Single-residue swaps in a minibinder against a DsbA family protein

The target is a DsbA family protein from Actinomycetes.

Target sequence: MSETNTAPVVLDVWCELQCPDCRTALDDLRALRARYGDRLELRLRHFPLEKHKHSYAAAQAAEEAAEQGQGWPYAEAVLARAEELGARGEALLTEVAGELGLDAEEVDIALVDGRHMLIVDADQAEGKAIGVTGTPTYAIGGELLDGSKNQDGLRERIEEIADRLLAEG

Starting binder sequence: NLDRARRKLRFMALWLQFKDPKFDPDAFEAAIDGAESTEEALEVLRAMVEAVGEDREGADFSGPISFDDMIEQTVEVIRQ

This is the structural model for those sequences.
Amino acid sequence: MSETNTAPVVLDVWCELQCPDCRTALDDLRALRARYGDRLELRLRHFPLEKHKHSYAAAQAAEEAAEQGQGWPYAEAVLARAEELGARGEALLTEVAGELGLDAEEVDIALVDGRHMLIVDADQAEGKAIGVTGTPTYAIGGELLDGSKNQDGLRERIEEIADRLLAEG
Amino acid sequence: NLDRARRKLRFMALWLQFKDPKFDPDAFEAAIDGAESTEEALEVLRAMVEAVGEDREGADFSGPISFDDMIEQTVEVIRQ
Repeated sequence: MSETNTAPVVLDVWCELQCPDCRTALDDLRALRARYGDRLELRLRHFPLEKHKHSYAAAQAAEEAAEQGQGWPYAEAVLARAEELGARGEALLTEVAGELGLDAEEVDIALVDGRHMLIVDADQAEGKAIGVTGTPTYAIGGELLDGSKNQDGLRERIEEIADRLLAEG
Repeated sequence: NLDRARRKLRFMALWLQFKDPKFDPDAFEAAIDGAESTEEALEVLRAMVEAVGEDREGADFSGPISFDDMIEQTVEVIRQ
């Protein structure tokens, strides 16, 4: 009997790129990638916050970067400079695109014409529908884990769920 | 740059249509295309905002960016 090839465990991360707590979470996301490799698929789910003036633009820029093949590298680079994003807005978004070798002019055009609006809006709506109220919030194995106030122990809980799902599949 | 302003006005029109089913972006197409200055582009924006009004029946402006913030961002692009 052939082993049915198992799909990777999916970790959805509702996040916005001006958020200091999402920036803090990057160490955990890197550790999770290192531990699981291709057995864990991290999905960036957009959750722009009205209180963060540039989070909607940053989400759209990250979708354009993803279309150019560098979604997570772009999102991580912007998060590392979240305070600069607050001060500089779209200028930072195109600068980061250029530093990563992306087509930065196309990123600027994407922000102006709003081509990724529906993807960003759909992610936020889905997050709200399942109970996301802040960022970062993780979904894995049917469990929602709210990291918006305290991230202690959340990576360990994610690992427990991921290990269980991988053993079962 | 007037080309960027016109692109942003088209995005604004589509965004308004998404939030308010009664909004007709085609009604503004000629005005957007015909704007030849920052002042004219801002007048088109004002006309679109007036056409929607706040608290329209059936409209839903909840979402990742507020109505006021979208207007402010559009003004910023037009004035660049």

All structures and outcomes described here are computed predictions, and none has been checked by experiment.

(1) The first mutant carries p.Pro64Lys, with the starting design as the reference. Binder Pro64 lies in a loop and rests against target Pro48, Tyr56, Asp121 and Gln124. The mutant is predicted to be a far weaker binder than the reference. It has no reliable placement on the target, which suggests that a long, charged side chain cannot replace the compact proline ring. Pro64 stays.

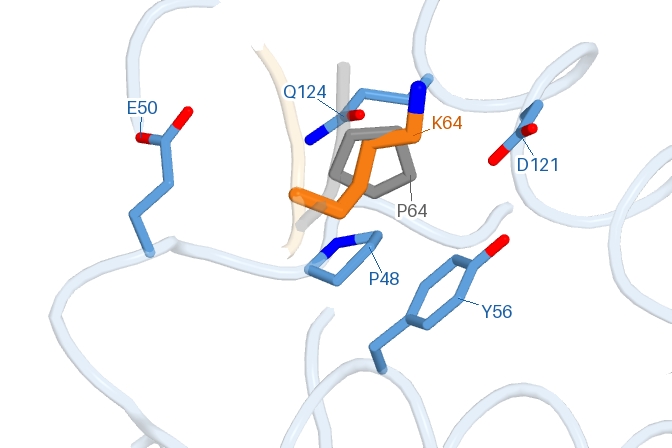
Close-up of p.Pro64Lys, with the old side chain gray, the new one orange, and target Pro48, Glu50, Tyr56, Asp121 and Gln124 blue. Dashes in these pictures mark polar contacts in a single prediction; some don't hold up in repeat predictions, and the text doesn't count them.

(2) The swap p.Phe11Tyr alters a helix 1 residue that touches target Asp113, Gly114 and Met117. This mutant's affinity is estimated to be much higher than that of the reference. The binder shifts, setting Tyr11 against target Asp113, Gly114 and Arg115. Binder Arg7 gains a salt bridge to target Asp113, binder Trp15 gains a hydrogen bond to target Asp121, and binder Lys8 moves from target Val112 to Asp113. Binder Arg4 and Pro64 lose target Asp108 and Gln124, respectively. The added hydroxyl may suit this polar surface and favor the new arrangement. The mutant becomes the reference.

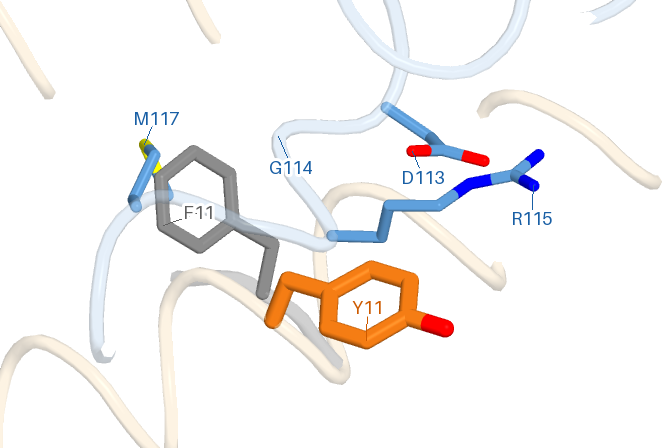
The p.Phe11Tyr site with target Asp113, Gly114, Arg115 and Met117, the earlier binder overlaid on the new pose.

(3) The swap p.Ile65Lys replaces a loop residue that leans on target Tyr56. Predicted binding holds roughly steady versus the reference. Lys65 still meets that tyrosine, and binder Pro64 regains target Gln124. The hydrocarbon stretch of lysine probably substitutes for isoleucine against the ring. The reference keeps Ile65.

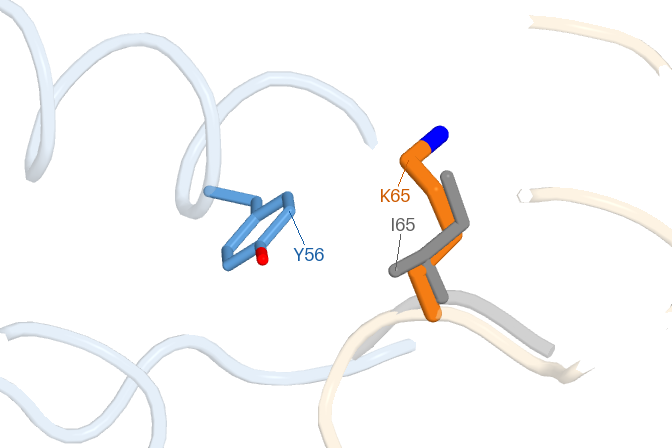
The p.Ile65Lys site beside target Tyr56.

(4) In p.Phe18Trp, the original helix 1 residue contacts target Leu118, Asp121, Ala122 and Ala125. The mutant is modelled as a much weaker binder than the reference. Of those partners, Trp18 retains only Leu118 and Ala122, so the larger ring may fit poorly against this target helix. The swap is dropped.

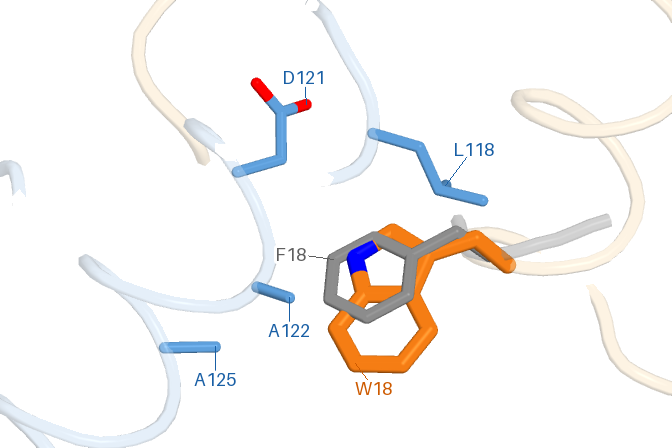
The p.Phe18Trp site with target Leu118, Asp121, Ala122 and Ala125.

(5) The swap p.Pro64Arg changes the loop proline, which now touches target Pro48 and Tyr56. Estimated affinity is far lower than that of the reference. As with lysine, no dependable bound arrangement emerges. Proline's shape, its restraint on the loop backbone, or both probably matter, and it is retained.

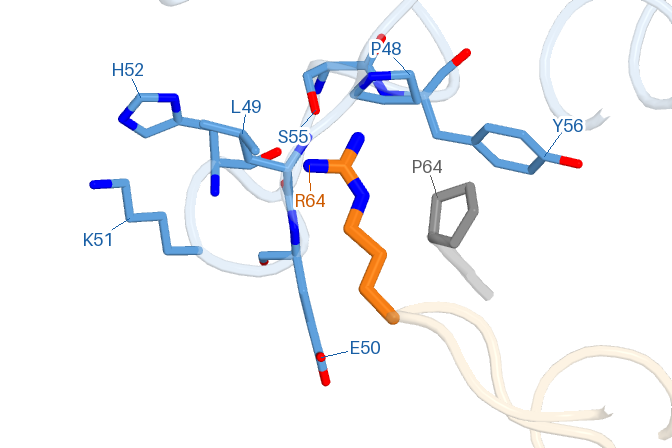
The p.Pro64Arg mutant overlaid on the earlier pose, near target residues including Pro48, Glu50 and Tyr56.

(6) The swap p.Lys8Arg affects a helix 1 residue lying against target Asp113. Predicted binding improves over the reference. Arg8 keeps that contact and adds a hydrogen bond to the backbone of target Val112. Binder Arg4 also reaches target Val112, and binder Pro64 reaches target Gln124. Arginine's guanidinium group likely bonds to the backbone more readily while preserving the positive charge. This mutant becomes the reference.

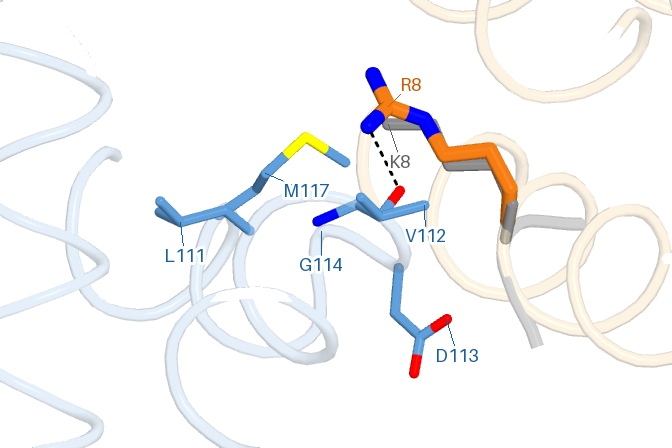
The p.Lys8Arg site with target Leu111, Val112, Asp113, Gly114 and Met117.

(7) The swap p.Arg8Met replaces that same arginine, which bonds to the backbone of target Val112 and touches target Asp113. The mutant is expected to be a far weaker binder than the reference. Its position on the target is uncertain. Methionine is long but lacks the charge and hydrogen-bond donors shared by lysine and arginine, which may explain the loss. Arg8 stays.

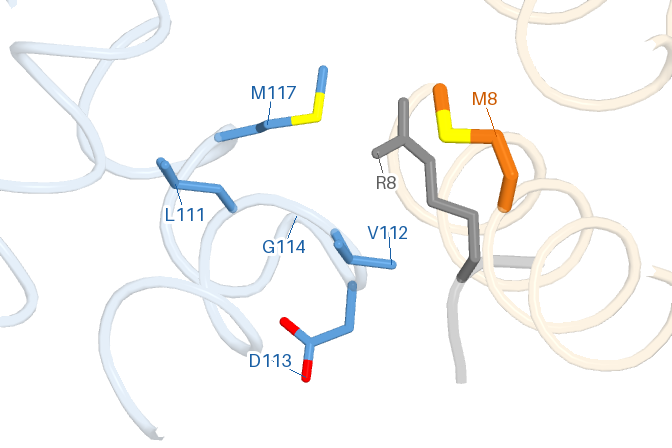
The p.Arg8Met site with target Leu111, Val112, Asp113, Gly114 and Met117.

(8) The swap p.Glu36Thr falls on a binder loop residue with no lasting target contact. Affinity is estimated to be close to that of the reference. Thr36 has no consistent partner either, as would be expected outside the interface. The swap is not carried forward.

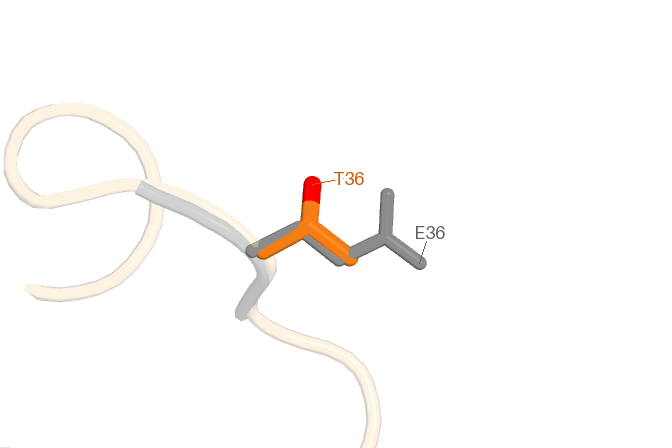
The p.Glu36Thr site, with no target residue near enough to draw.

(9) The swap p.Phe18Ile revisits the helix 1 ring that contacts target Leu118, Asp121, Ala122 and Ala125. Computed binding improves over the reference. The binder repositions, and Ile18 settles against target Met117. Binder Arg4 recovers its salt bridge to target Asp108. Binder Arg8 moves its hydrogen bond from the backbone of target Val112 to that of Leu111, and now rests on Val112 instead of Asp113. Given the tryptophan result, a smaller hydrophobic side chain may let helix 1 seat better. This mutant becomes the reference.

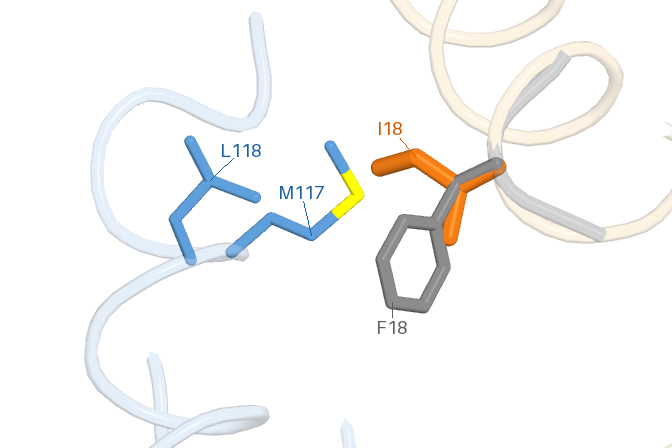
The p.Phe18Ile site with target Met117 and Leu118, the earlier binder overlaid on the new pose.

(10) The swap p.Leu14Ala changes a helix 1 residue that sits against target Met117. The mutant is predicted to be a much weaker binder than the reference. The pose moves, and Ala14 meets target Leu118 instead. Binder Arg4 loses its salt bridge, binder Arg8 returns to its previous contacts, and binder Tyr11 picks up target Arg115. Alanine is probably too short to hold the helix in place. Leu14 is retained.

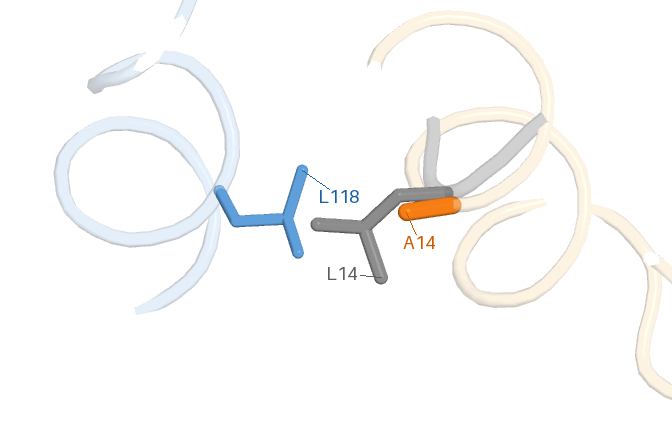
The p.Leu14Ala site with target Leu118, the earlier binder overlaid on the new pose.

(11) In p.Arg4Gln, the original helix 1 residue forms a salt bridge with target Asp108 and touches target Val112. Estimated affinity is far below that of the reference. Gln4 keeps only the valine contact, and the binder shifts. Its Arg8 switches back to the backbone of target Val112, while its Tyr11 loses a hydrogen bond that the reference makes to target Gln60. The charge pair appears to anchor this end of the helix, and Arg4 stays.

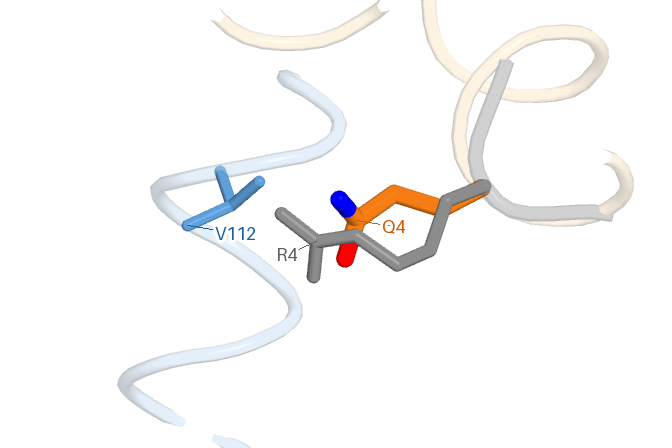
The p.Arg4Gln site with target Val112, the earlier binder overlaid on the new pose.

(12) The swap p.Gln73Leu alters a helix 4 residue that hydrogen-bonds to the backbone of target Lys53. Predicted binding deteriorates sharply versus the reference. The complex cannot be modelled with confidence, so the new contacts are unknown. A plausible cause is that leucine's side chain has no polar group to offer the target backbone. The swap is dropped.

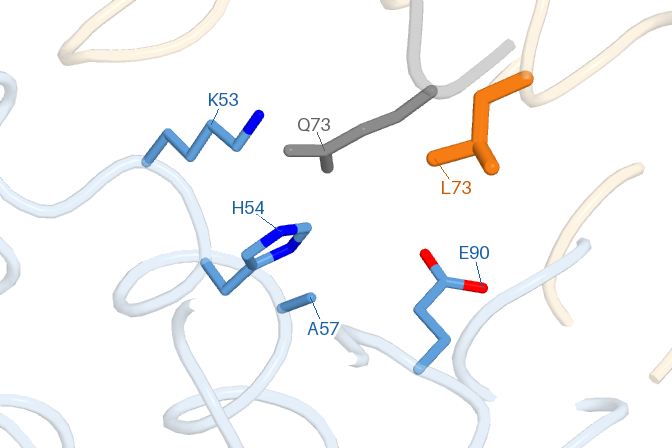
The p.Gln73Leu mutant overlaid on the earlier pose, with target Lys53, His54, Ala57 and Glu90.

(13) The swap p.Arg7Met replaces the helix 1 residue that forms a salt bridge with target Asp113. The mutant is modelled as a weaker binder than the reference. Met7 still touches the aspartate but cannot pair with its charge. The surrounding contacts persist, perhaps explaining why the penalty is smaller than at binder positions 4 and 8. Arg7 is kept.

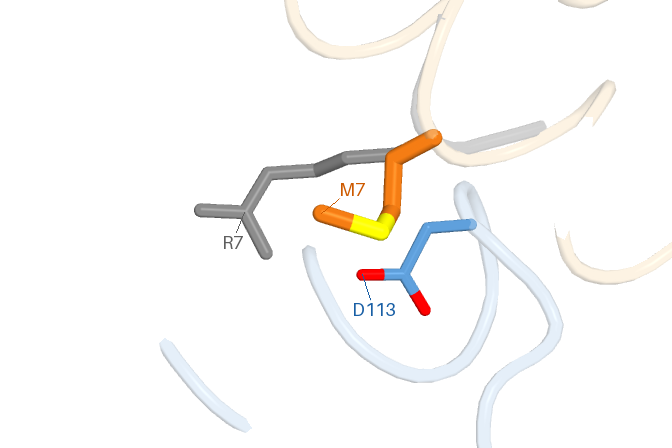
The p.Arg7Met site with target Asp113, the earlier binder overlaid on the new pose.

(14) The swap p.Ile65Asp returns to the loop residue resting on target Tyr56. Affinity is estimated to be much lower than that of the reference. Asp65 still contacts the tyrosine, but binder Ser66 loses target Glu50, and binder Asp69 and Gln73 both lose target Lys53. Binder Arg7 also ends up near the like charge of target Arg115. A short, charged side chain probably suits the aromatic ring poorly and unsettles its neighbors. The reference is unchanged.

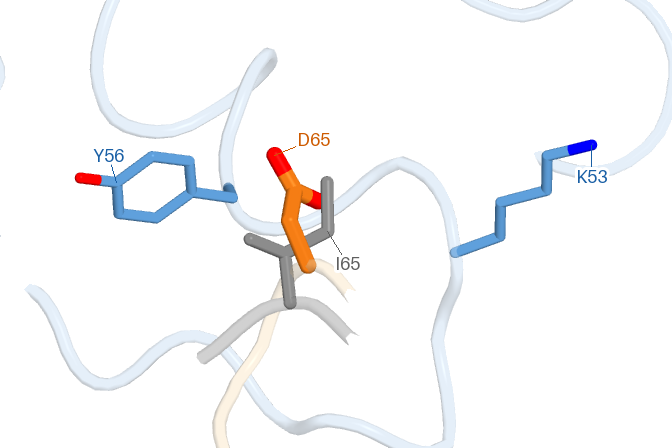
The p.Ile65Asp site with target Lys53 and Tyr56.

(15) The swap p.Ile65Ser replaces the same partner of target Tyr56. Computed binding deteriorates markedly versus the reference. Ser65 only grazes the ring. Binder Ile18 gains target Leu118, but binder Asp69 leaves target Lys53 and binder Arg8 loses its bond to target Leu111. Together with the lysine and aspartate mutants, this suggests that position 65 needs enough hydrocarbon surface to cover the tyrosine. Ile65 stays.

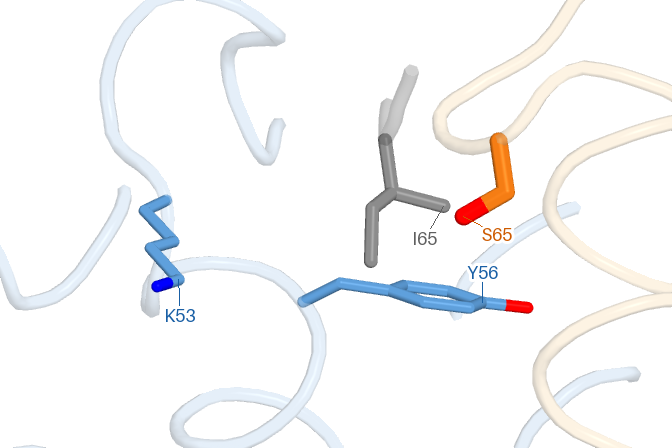
The p.Ile65Ser site with target Lys53 and Tyr56.

(16) The swap p.Leu14Met again changes the helix 1 leucine that touches target Met117. The mutant is predicted to be a far weaker binder than the reference. Met14 meets target Leu118 in a shifted pose, with the same changes at binder Arg4, Arg8 and Tyr11 as in the alanine mutant. Hydrophobicity alone therefore seems insufficient, and leucine's branched shape may be what matters. The swap is dropped.

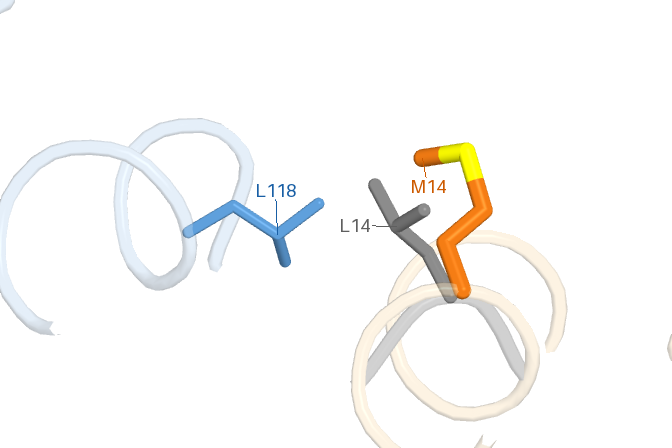
The p.Leu14Met site with target Leu118, the earlier binder overlaid on the new pose.

The best design is mutant 9, which combines p.Lys8Arg, p.Phe11Tyr and p.Phe18Ile. It is predicted to bind far better than the starting design, and its interface is modelled with confidence.

Final binder sequence: NLDRARRRLRYMALWLQIKDPKFDPDAFEAAIDGAESTEEALEVLRAMVEAVGEDREGADFSGPISFDDMIEQTVEVIRQ

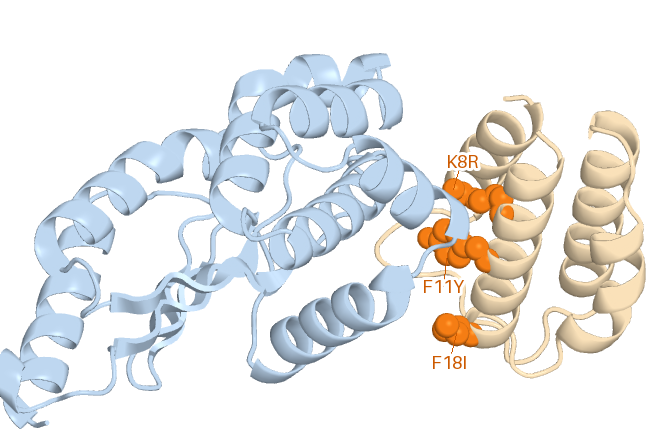
The whole final complex, with the target pale blue, the binder pale orange, and side chains that differ from the start as orange spheres.

The predictions favor a binder that engages two areas of this target. For target residues Asp108 to Met117, they favor arginines at binder positions 4, 7 and 8 of helix 1. These pair with target Asp108, Asp113 and the Leu111 backbone, respectively. Tyrosine is preferred to phenylalanine at binder position 11, where it hydrogen-bonds to target Gln60 in the final model. It also clusters around target Met117 with binder Leu14, Trp15 and Ile18, although position 15 is not itself varied.

Around target Tyr56 and Lys53, the predictions favor proline at binder position 64, a side chain with substantial hydrocarbon surface at 65, and a hydrogen-bonding residue such as glutamine at 73. They argue against neutral replacements for the three arginines, alanine or methionine at 14, tryptophan at 18, long basic residues at 64, short polar or acidic residues at 65, and leucine at 73.